# Designing a nanobody against an Mrr-like N-terminal domain

A tryptophan on a helix, with a tyrosine and several arginines nearby, is the landmark of this site. The target is a restriction system protein Mrr-like N-terminal domain-containing protein from Bacillota, possibly just one domain of it.

Target sequence: MKKMYFPSNGMLEEAVIKSLELLGGTATTKQINQKVIEVLELPDEVVQLEDESGLGTKLNYRLRWARTNLKSKGKIKNVSKGTWCLS

Starting nanobody: QLQLVESGGGLVQAGGSMRLSCAASGTISSADVGWHRQAPGKQRELVARIYKTVPYYDDSVKGRFTISRDNTKNTVYLQMNSLKVEDTAVYYCAAMLTLDDDYDDDNAYWGQGTQVTVSS

Predicted complex (target, then binder):
């Protein structure tokens, strides 16, 4: 039986950067989150995990923090509400 | 503007315990509050967070660390037990006041950090 893995914070941050690159340098939160699933080849079992707080999927919650961390490092920025670009 | 102040860090021997506090200048009862850490030369990583009464822990600290909140004091705590040398880092408190994915620039507030050093 294959052990279920959830990506590390570093893997999620790298995947956000790669996703933005593949999306042309600018994308919405929804576009980024979907592209990360493709980039990391995440199985449905990982994508469907619920966050323990009940506020949606664990993946989307963790990606929110990944984007926040990247922004604090100056790697990405908002160009408008809900839209992100590479710095 | 929300301000976060960490305290409680210092030097501790491996196997020991330490409690960090994150005091907020305003109401954080509906905030997602987390502890992050950054060891020298490494990326900042999430250690634990709490939203309302529901905690989350990174696998590296499960069973050893406990996050809690006291909304009457606008304070979040990180109880760290069975400390290891690899827990050595600057620990940052961070709060996110809204969980709407469309909000971005002013949602996250960071403290100044408190050093935790675990000696063998």
């Amino acid at each position: 039986m294959k052990k279920m893995y959830f990506p590390s914070n570093g893997m999620l941050e790298e995947a956000v950067i790669k996703s933005l690159e593949l999306l042309g340098g600018t994308a919405t939160t929804k576009q980024i989150n979907q592209k990360v699933i493709e980039v990391l080849e995440l199985p449905d079992e990982v994508v469907q995990l619920e966050d323990e707080s009940g506020l949606g999927t664990k993946l989307n919650y963790r990606l929110r923090w990944a984007r926040t961390n990247l922004k604090s490092k100056g790697k990405i920025k908002n160009v408008s509400k809900g839209t992100w670009c590479l710095s | 503007q929300l301000q976060l102040v960490e305290s409680g860090g210092g030097l501790v021997q491996a196997g020991g315990s330490m409690r960090l506090s994150c005091a907020a200048s305003g109401t954080i009862s509906s905030a997602d509050v987390g502890w992050h850490r950054q060891a020298p030369g490494k990326q900042r990583e999430l250690v634990a967070r709490i939203y309302k009464t529901v905690p989350y822990y990174d696998d590296s600290v499960k069973g050893r660390f406990t996050i809690s909140r006291d909304n009457t004091k606008n304070t979040v705590y990180l109880q760290m037990n069975s400390l290891k040398v690899e827990d050595t880092a600057v620990y940052y408190c961070a709060a996110m006041l809204t969980l709407d994915d469309d909000y971005d620039d002013d949602n996250a507030y960071w403290g100044q950090g408190t050093q935790v050093t675990v000696s063998s």

Every verdict on binding, like every structure, comes from computation rather than measurement. Numbering runs sequentially along each chain, without an antibody scheme. Each trial changes the running best binder, initially the starting nanobody.

## The binder's CDR3 and CDR1 loops

Trial 1 changes N to E at position 107 in CDR3. The starting design has no reliable placement on the target, so the asparagine's contacts are unknown. The change is predicted to be harmless but no help, and is not kept. With the added charge, the placement remains uncertain.

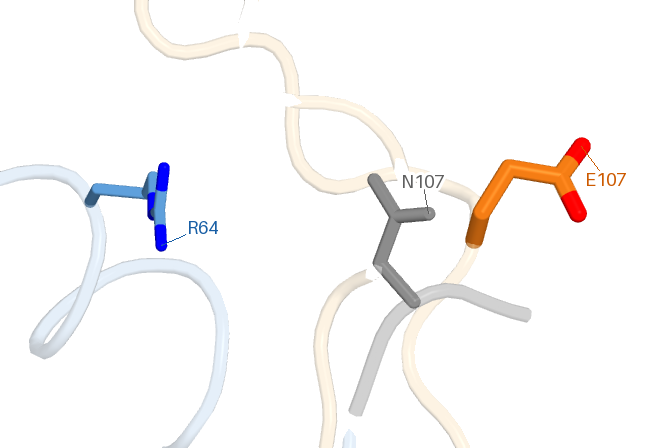
N to E at position 107 near target R64, with the old side chain gray, the new one orange and target residues blue, as in all close-ups. Here and below, any dashes link polar atoms that lie close in one sampled model; the description keeps to bonds found in a majority of the models.

Trial 2 changes D to L at position 32 in CDR1, again with no known partners. The modelled interface deteriorates, so the aspartate stays. Neither version docks convincingly, leaving no contacts to explain why.

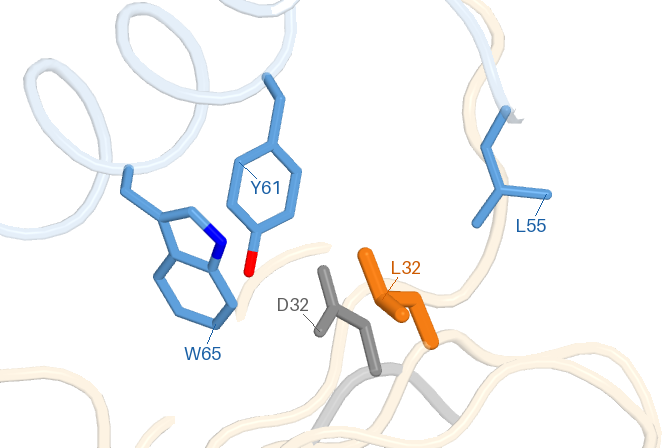
D to L at position 32, with target L55, Y61 and W65.

Trial 3 changes D to Q at position 104, removing a CDR3 charge whose partners are unknown. Predicted binding is about the same. The nanobody still finds no settled position, and the starting design remains the running best.

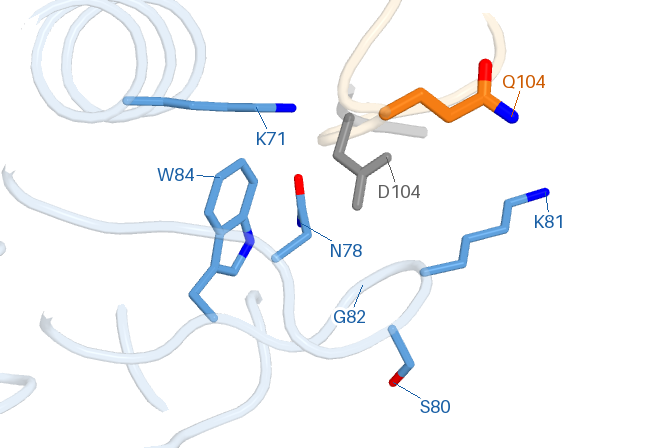
D to Q at position 104, with target K71, N78, K81 and W84.

## CDR2 and the target helix

Trial 4 changes R to W at position 49 in CDR2, where the arginine has no assignable contacts. The modelled interface improves greatly, making this the running best. The binder now docks with confidence, its W49 resting against target N9, Y61, R62 and W65. The broad indole probably suits this aromatic patch, whereas arginine would bring a positive charge near target R62.

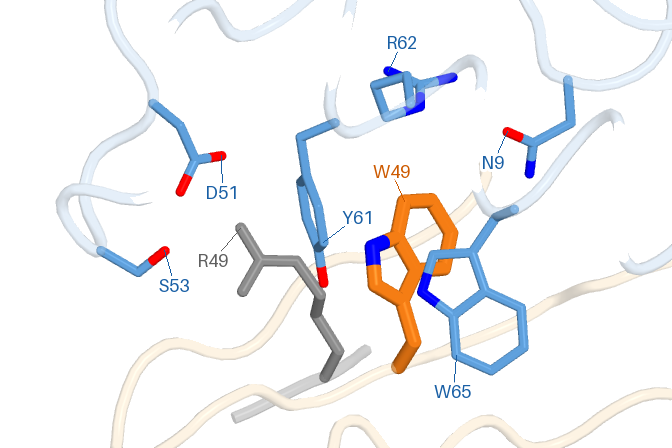
R to W at position 49, with target N9, Y61, R62 and W65.

## CDR3 around target R64

Trial 5 changes L to P at position 99, D to Y at position 100 and D to P at position 106. The leucine lies against target R64, while the aspartates form salt bridges with target K81 and K71, respectively. The set is computed to be favorable and is carried forward. Binder Y100 contacts target L55, N60, Y61 and R64 and hydrogen-bonds to the Y61 backbone. Binder P106 meets target R64, which P99 only grazes. Added aromatic surface and a stiffer loop may outweigh the lost salt bridges, though this trial cannot separate the changes.

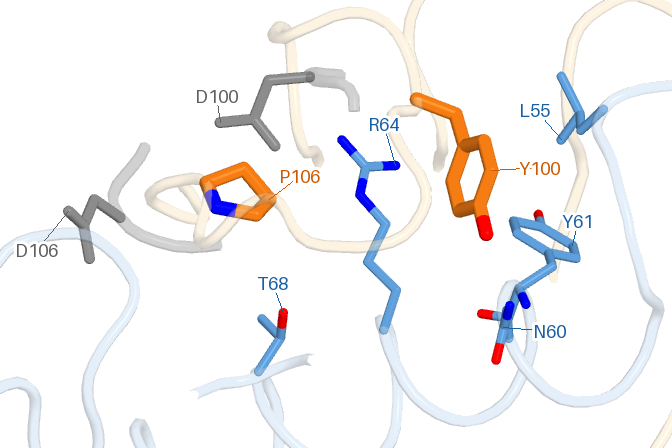
D to Y at position 100 and D to P at position 106, with the old binder laid onto the new pose beside target L55, N60, Y61, R64 and T68.

Trial 6 changes M to Q at position 96, where methionine touches target R64, W65 and T68. This is expected to reduce affinity and is dropped. Glutamine gains a hydrogen bond to target T68 but loses R64. A nonpolar side chain seems better suited beside the target's tryptophan.

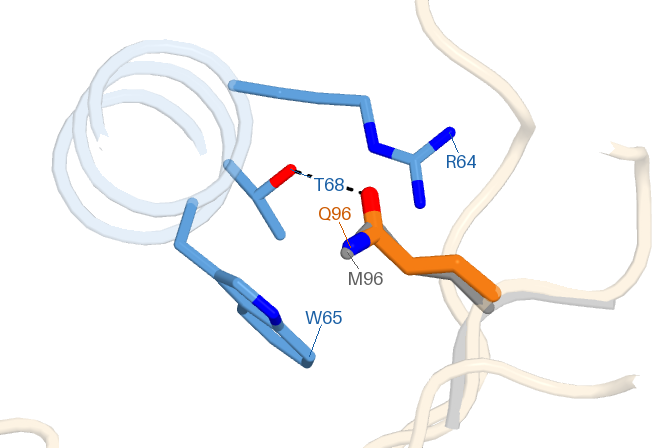
M to Q at position 96, with target R64, W65 and T68.

Trial 7 changes Y to D at position 100, taking away the ring that contacts target L55, N60, Y61 and R64. The reversal is predicted to be harmful, so tyrosine stays. Aspartate finds no lasting partner, and binder D32 loses its salt bridge to target R64. This suggests that replacing the aspartate contributes to the gain in trial 5.

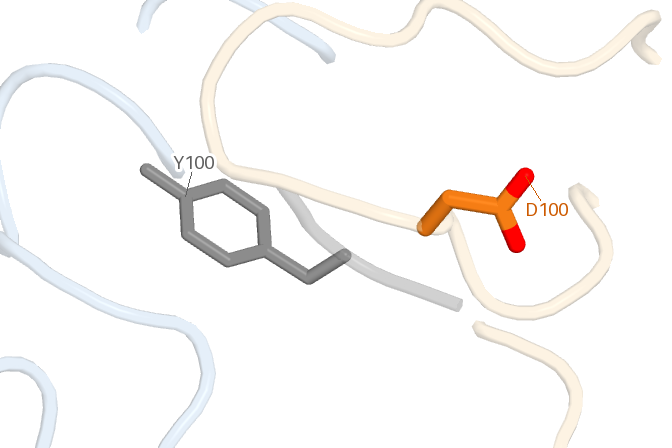
Y to D at position 100, with the old binder laid onto the new pose.

Trial 8 changes D to R at position 101, which has no stable contact with the target. The swap is expected to enhance affinity and joins the running best. Arginine has no stable partner either, although binder Y103 gains contacts with target N33 and N60, and binder Y56 loses a hydrogen bond to target S53. The contacts give no clear explanation, but a less acidic loop may settle differently.

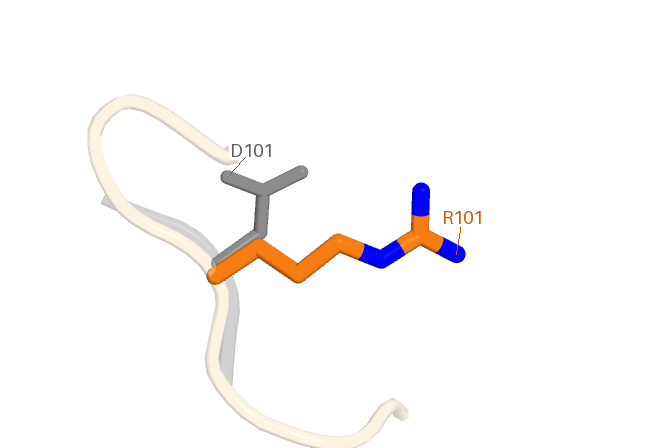
D to R at position 101, with no target residue near enough to draw.

Trial 9 changes D to N at position 105. The aspartate hydrogen-bonds to target N78 and the G82 backbone and leans on W84. The modelled interface deteriorates sharply, and the change is discarded. Asparagine only brushes target N78 and W84, while binder T98 and Y100 lose hydrogen bonds to the helix. Since the two side chains are similar in size, the carboxylate probably anchors the loop on this basic surface.

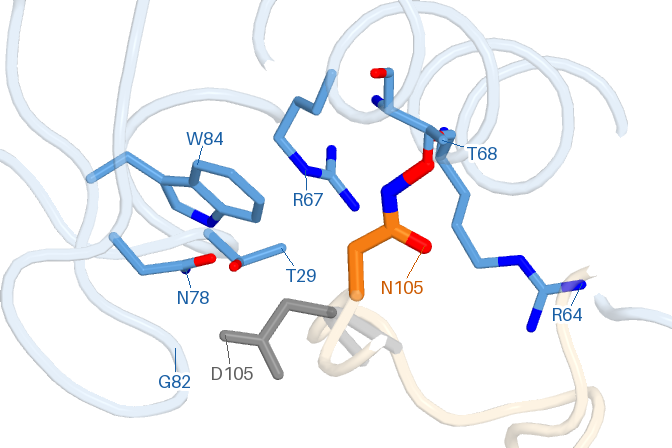
D to N at position 105, with target R64, R67, N78, G82 and W84.

## CDR2 and CDR3 along the helix and adjoining loop

Trial 10 changes W to V at position 49, where the indole spans target N9, Y61, R62 and W65. The result is computed to be unfavorable, and tryptophan is retained. Valine reaches only target Y61 and W65, and binder L46 loses its backbone hydrogen bond to target N9. Size appears to matter as well as hydrophobicity.

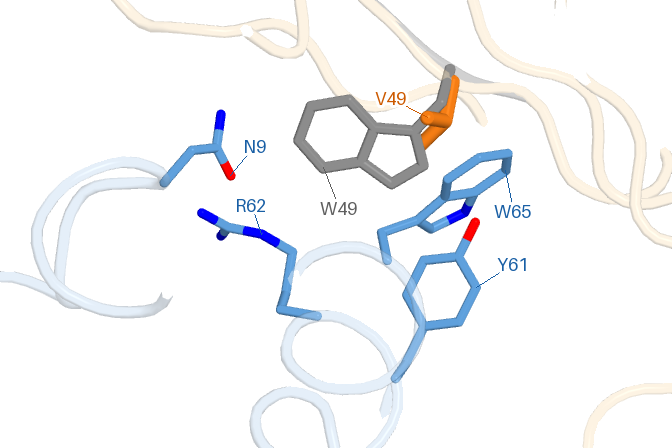
W to V at position 49, with target N9, Y61, R62 and W65.

Trial 11 changes M to Q at position 96, Y to T at position 100 and D to E at position 104. Beforehand, the methionine touches target R64, W65 and T68, and the tyrosine touches target L55, N60, Y61 and R64. The aspartate pairs with target R64 and bonds through its backbone to R67. Predicted affinity is essentially unchanged, so the running best stands. Binder Q96 hydrogen-bonds to target T68, the T100 backbone bonds to target R64, and E104 forms a salt bridge with target K81. Because Q96 alone is unfavorable, the other two changes may together offset it.

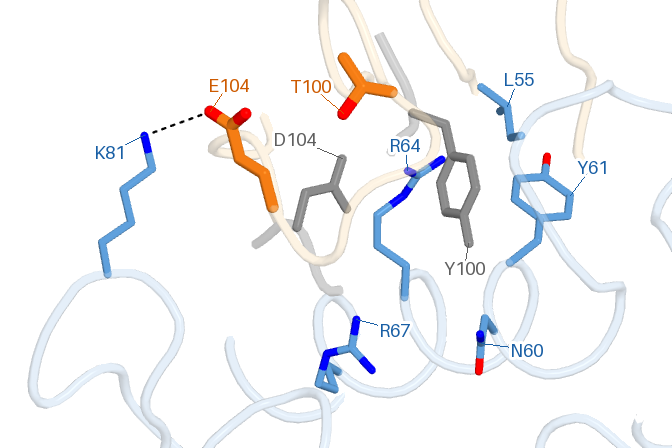
Y to T at position 100 and D to E at position 104, with target L55, Y61, R64, R67 and K81.

Trial 12 changes Y to D at position 56, Y to T at position 100 and D to E at position 104. Binder Y56 in CDR2 hydrogen-bonds to target D51 and touches Y61, and the other two start with the contacts just described. This combination is predicted to be helpful and becomes the running best. Binder D56 forms a salt bridge with target K58, despite lying near the like charge of target D51. Binder T100 and E104 repeat their trial 11 contacts. The advantage over that trial could come from keeping M96, adding D56, or both.

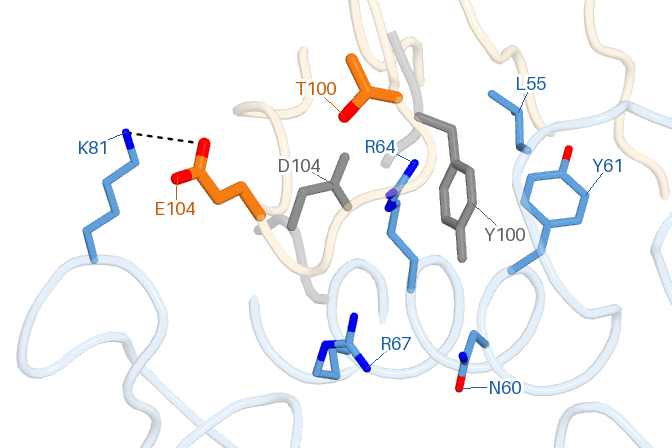
Y to T at position 100 and D to E at position 104, beside target L55, N60, Y61, R64, R67 and K81.

Trial 13 changes W to R at position 49, K to G at position 52 and T to D at position 100. The tryptophan covers the aromatic patch, the CDR2 lysine has no regular partner, and the threonine backbone bonds to target R64. A large drop in affinity is expected, and none of the changes is kept. Binder R49 pairs with target D51 and bonds to Y61 but leaves N9, R62 and W65. Binder G52 makes no steady contact, and D100 preserves the backbone bond. Losing the indole is a likely cause, given trial 4, though the other changes may contribute.

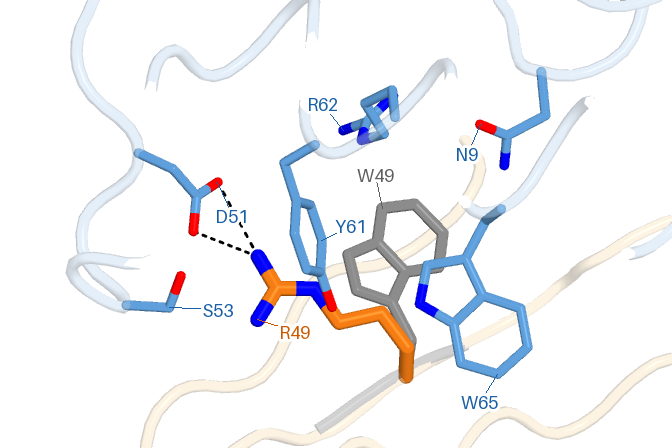
W to R at position 49, with target N9, D51, Y61, R62 and W65.

Trial 14 changes V to I at position 33, W to K at position 49 and T to E at position 100. The CDR1 valine grazes target W65, while the other two hold the aromatic patch and target R64 as before. The set is computed to be strongly unfavorable and is dropped. The binder shifts, with K49 turning to target D51, S53 and Y61, I33 making no steady contact, and E100 just reaching target L55. Again, a salt bridge seems a poor substitute for aromatic packing, although the effects are not isolated.

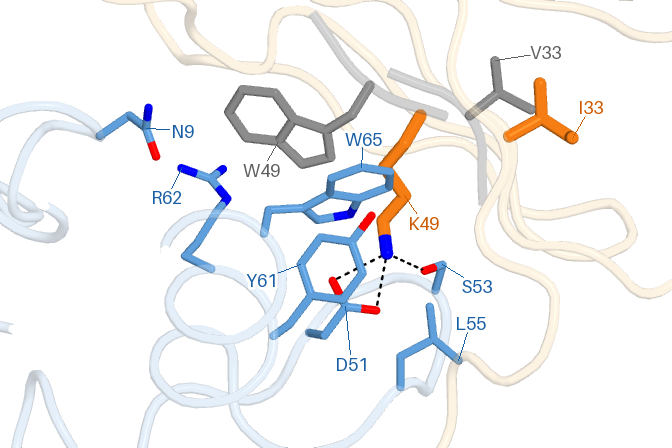
W to K at position 49 and V to I at position 33, with target D51, S53, Y61 and W65.

## CDR1 and the far end of CDR3

Trial 15 changes D to W at position 32, Y to S at position 103 and E to W at position 104. The aspartate hydrogen-bonds to target Y61 and W65, the tyrosine rests on target T29 and K30, and the glutamate pairs with target K81. Together the changes are predicted to be very harmful, and they are rejected. No reliable docking remains. Crowding and lost polar bonds are plausible causes, but no single change can be blamed.

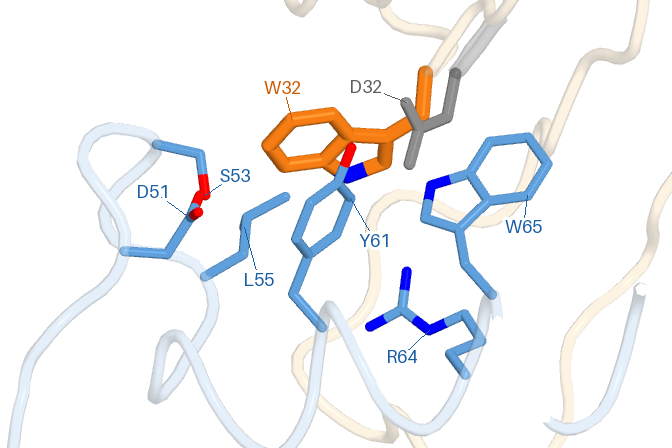
D to W at position 32, with target L55, Y61, R64 and W65.

Trial 16 changes A to Y at position 108, where alanine lightly touches target T68. The modelled interface deteriorates markedly, so alanine stays. Tyrosine makes fuller contact with target T68, while binder framework residue R44 loses its hydrogen bond to target S72. The ring may disturb the framework's fit, though the contacts hardly explain so large a loss.

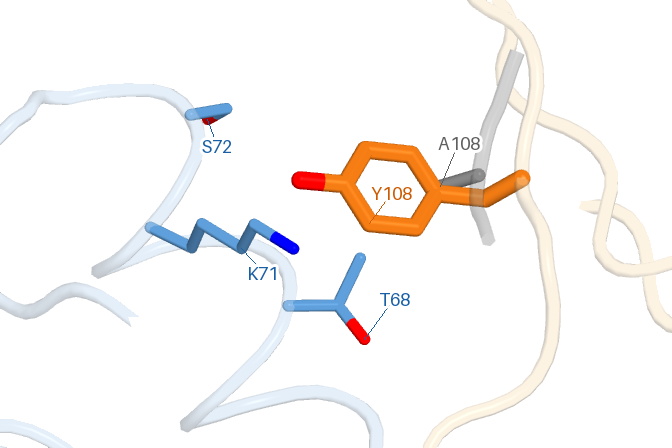
A to Y at position 108, with target T68, K71 and S72.

## The whole interface

The best design overall comes from trial 12 and carries W49, D56, P99, T100, R101, E104 and P106. Its interface is confidently modelled, and it is predicted to bind far better than the start.

Final sequence: QLQLVESGGGLVQAGGSMRLSCAASGTISSADVGWHRQAPGKQRELVAWIYKTVPDYDDSVKGRFTISRDNTKNTVYLQMNSLKVEDTAVYYCAAMLTPTRDYEDPNAYWGQGTQVTVSS

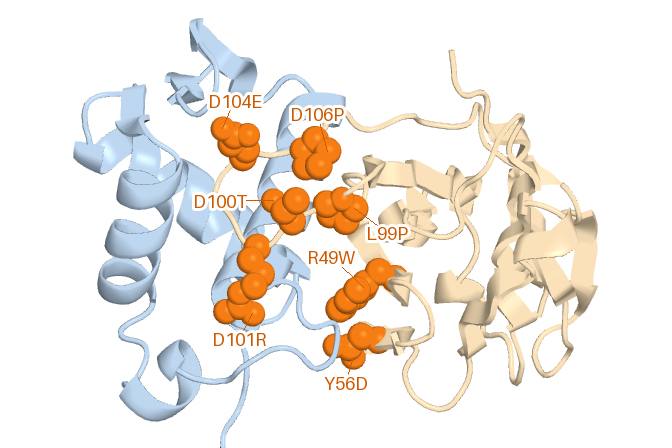
The final complex, with the target pale blue, the binder pale orange and side chains that differ from the start as orange spheres.

The predictions favor, above all, a large aromatic residue at binder position 49 to cover target N9, Y61, R62 and W65. Around target W65, they prefer methionine at 96 and aspartate at 32. They also strongly favor aspartate at 105, which in the final model pairs with target R67 and rests on W84. Arginine is preferred to aspartate at 101, where it ultimately reaches target E50. Binder D56, T100 and E104 are supported only as a group, with the acids facing target K58 and K81.

The predictions argue against a small or positively charged residue at 49, leucine at 32, glutamine at 96, aspartate at 100, asparagine at 105 and a bulky ring at 108.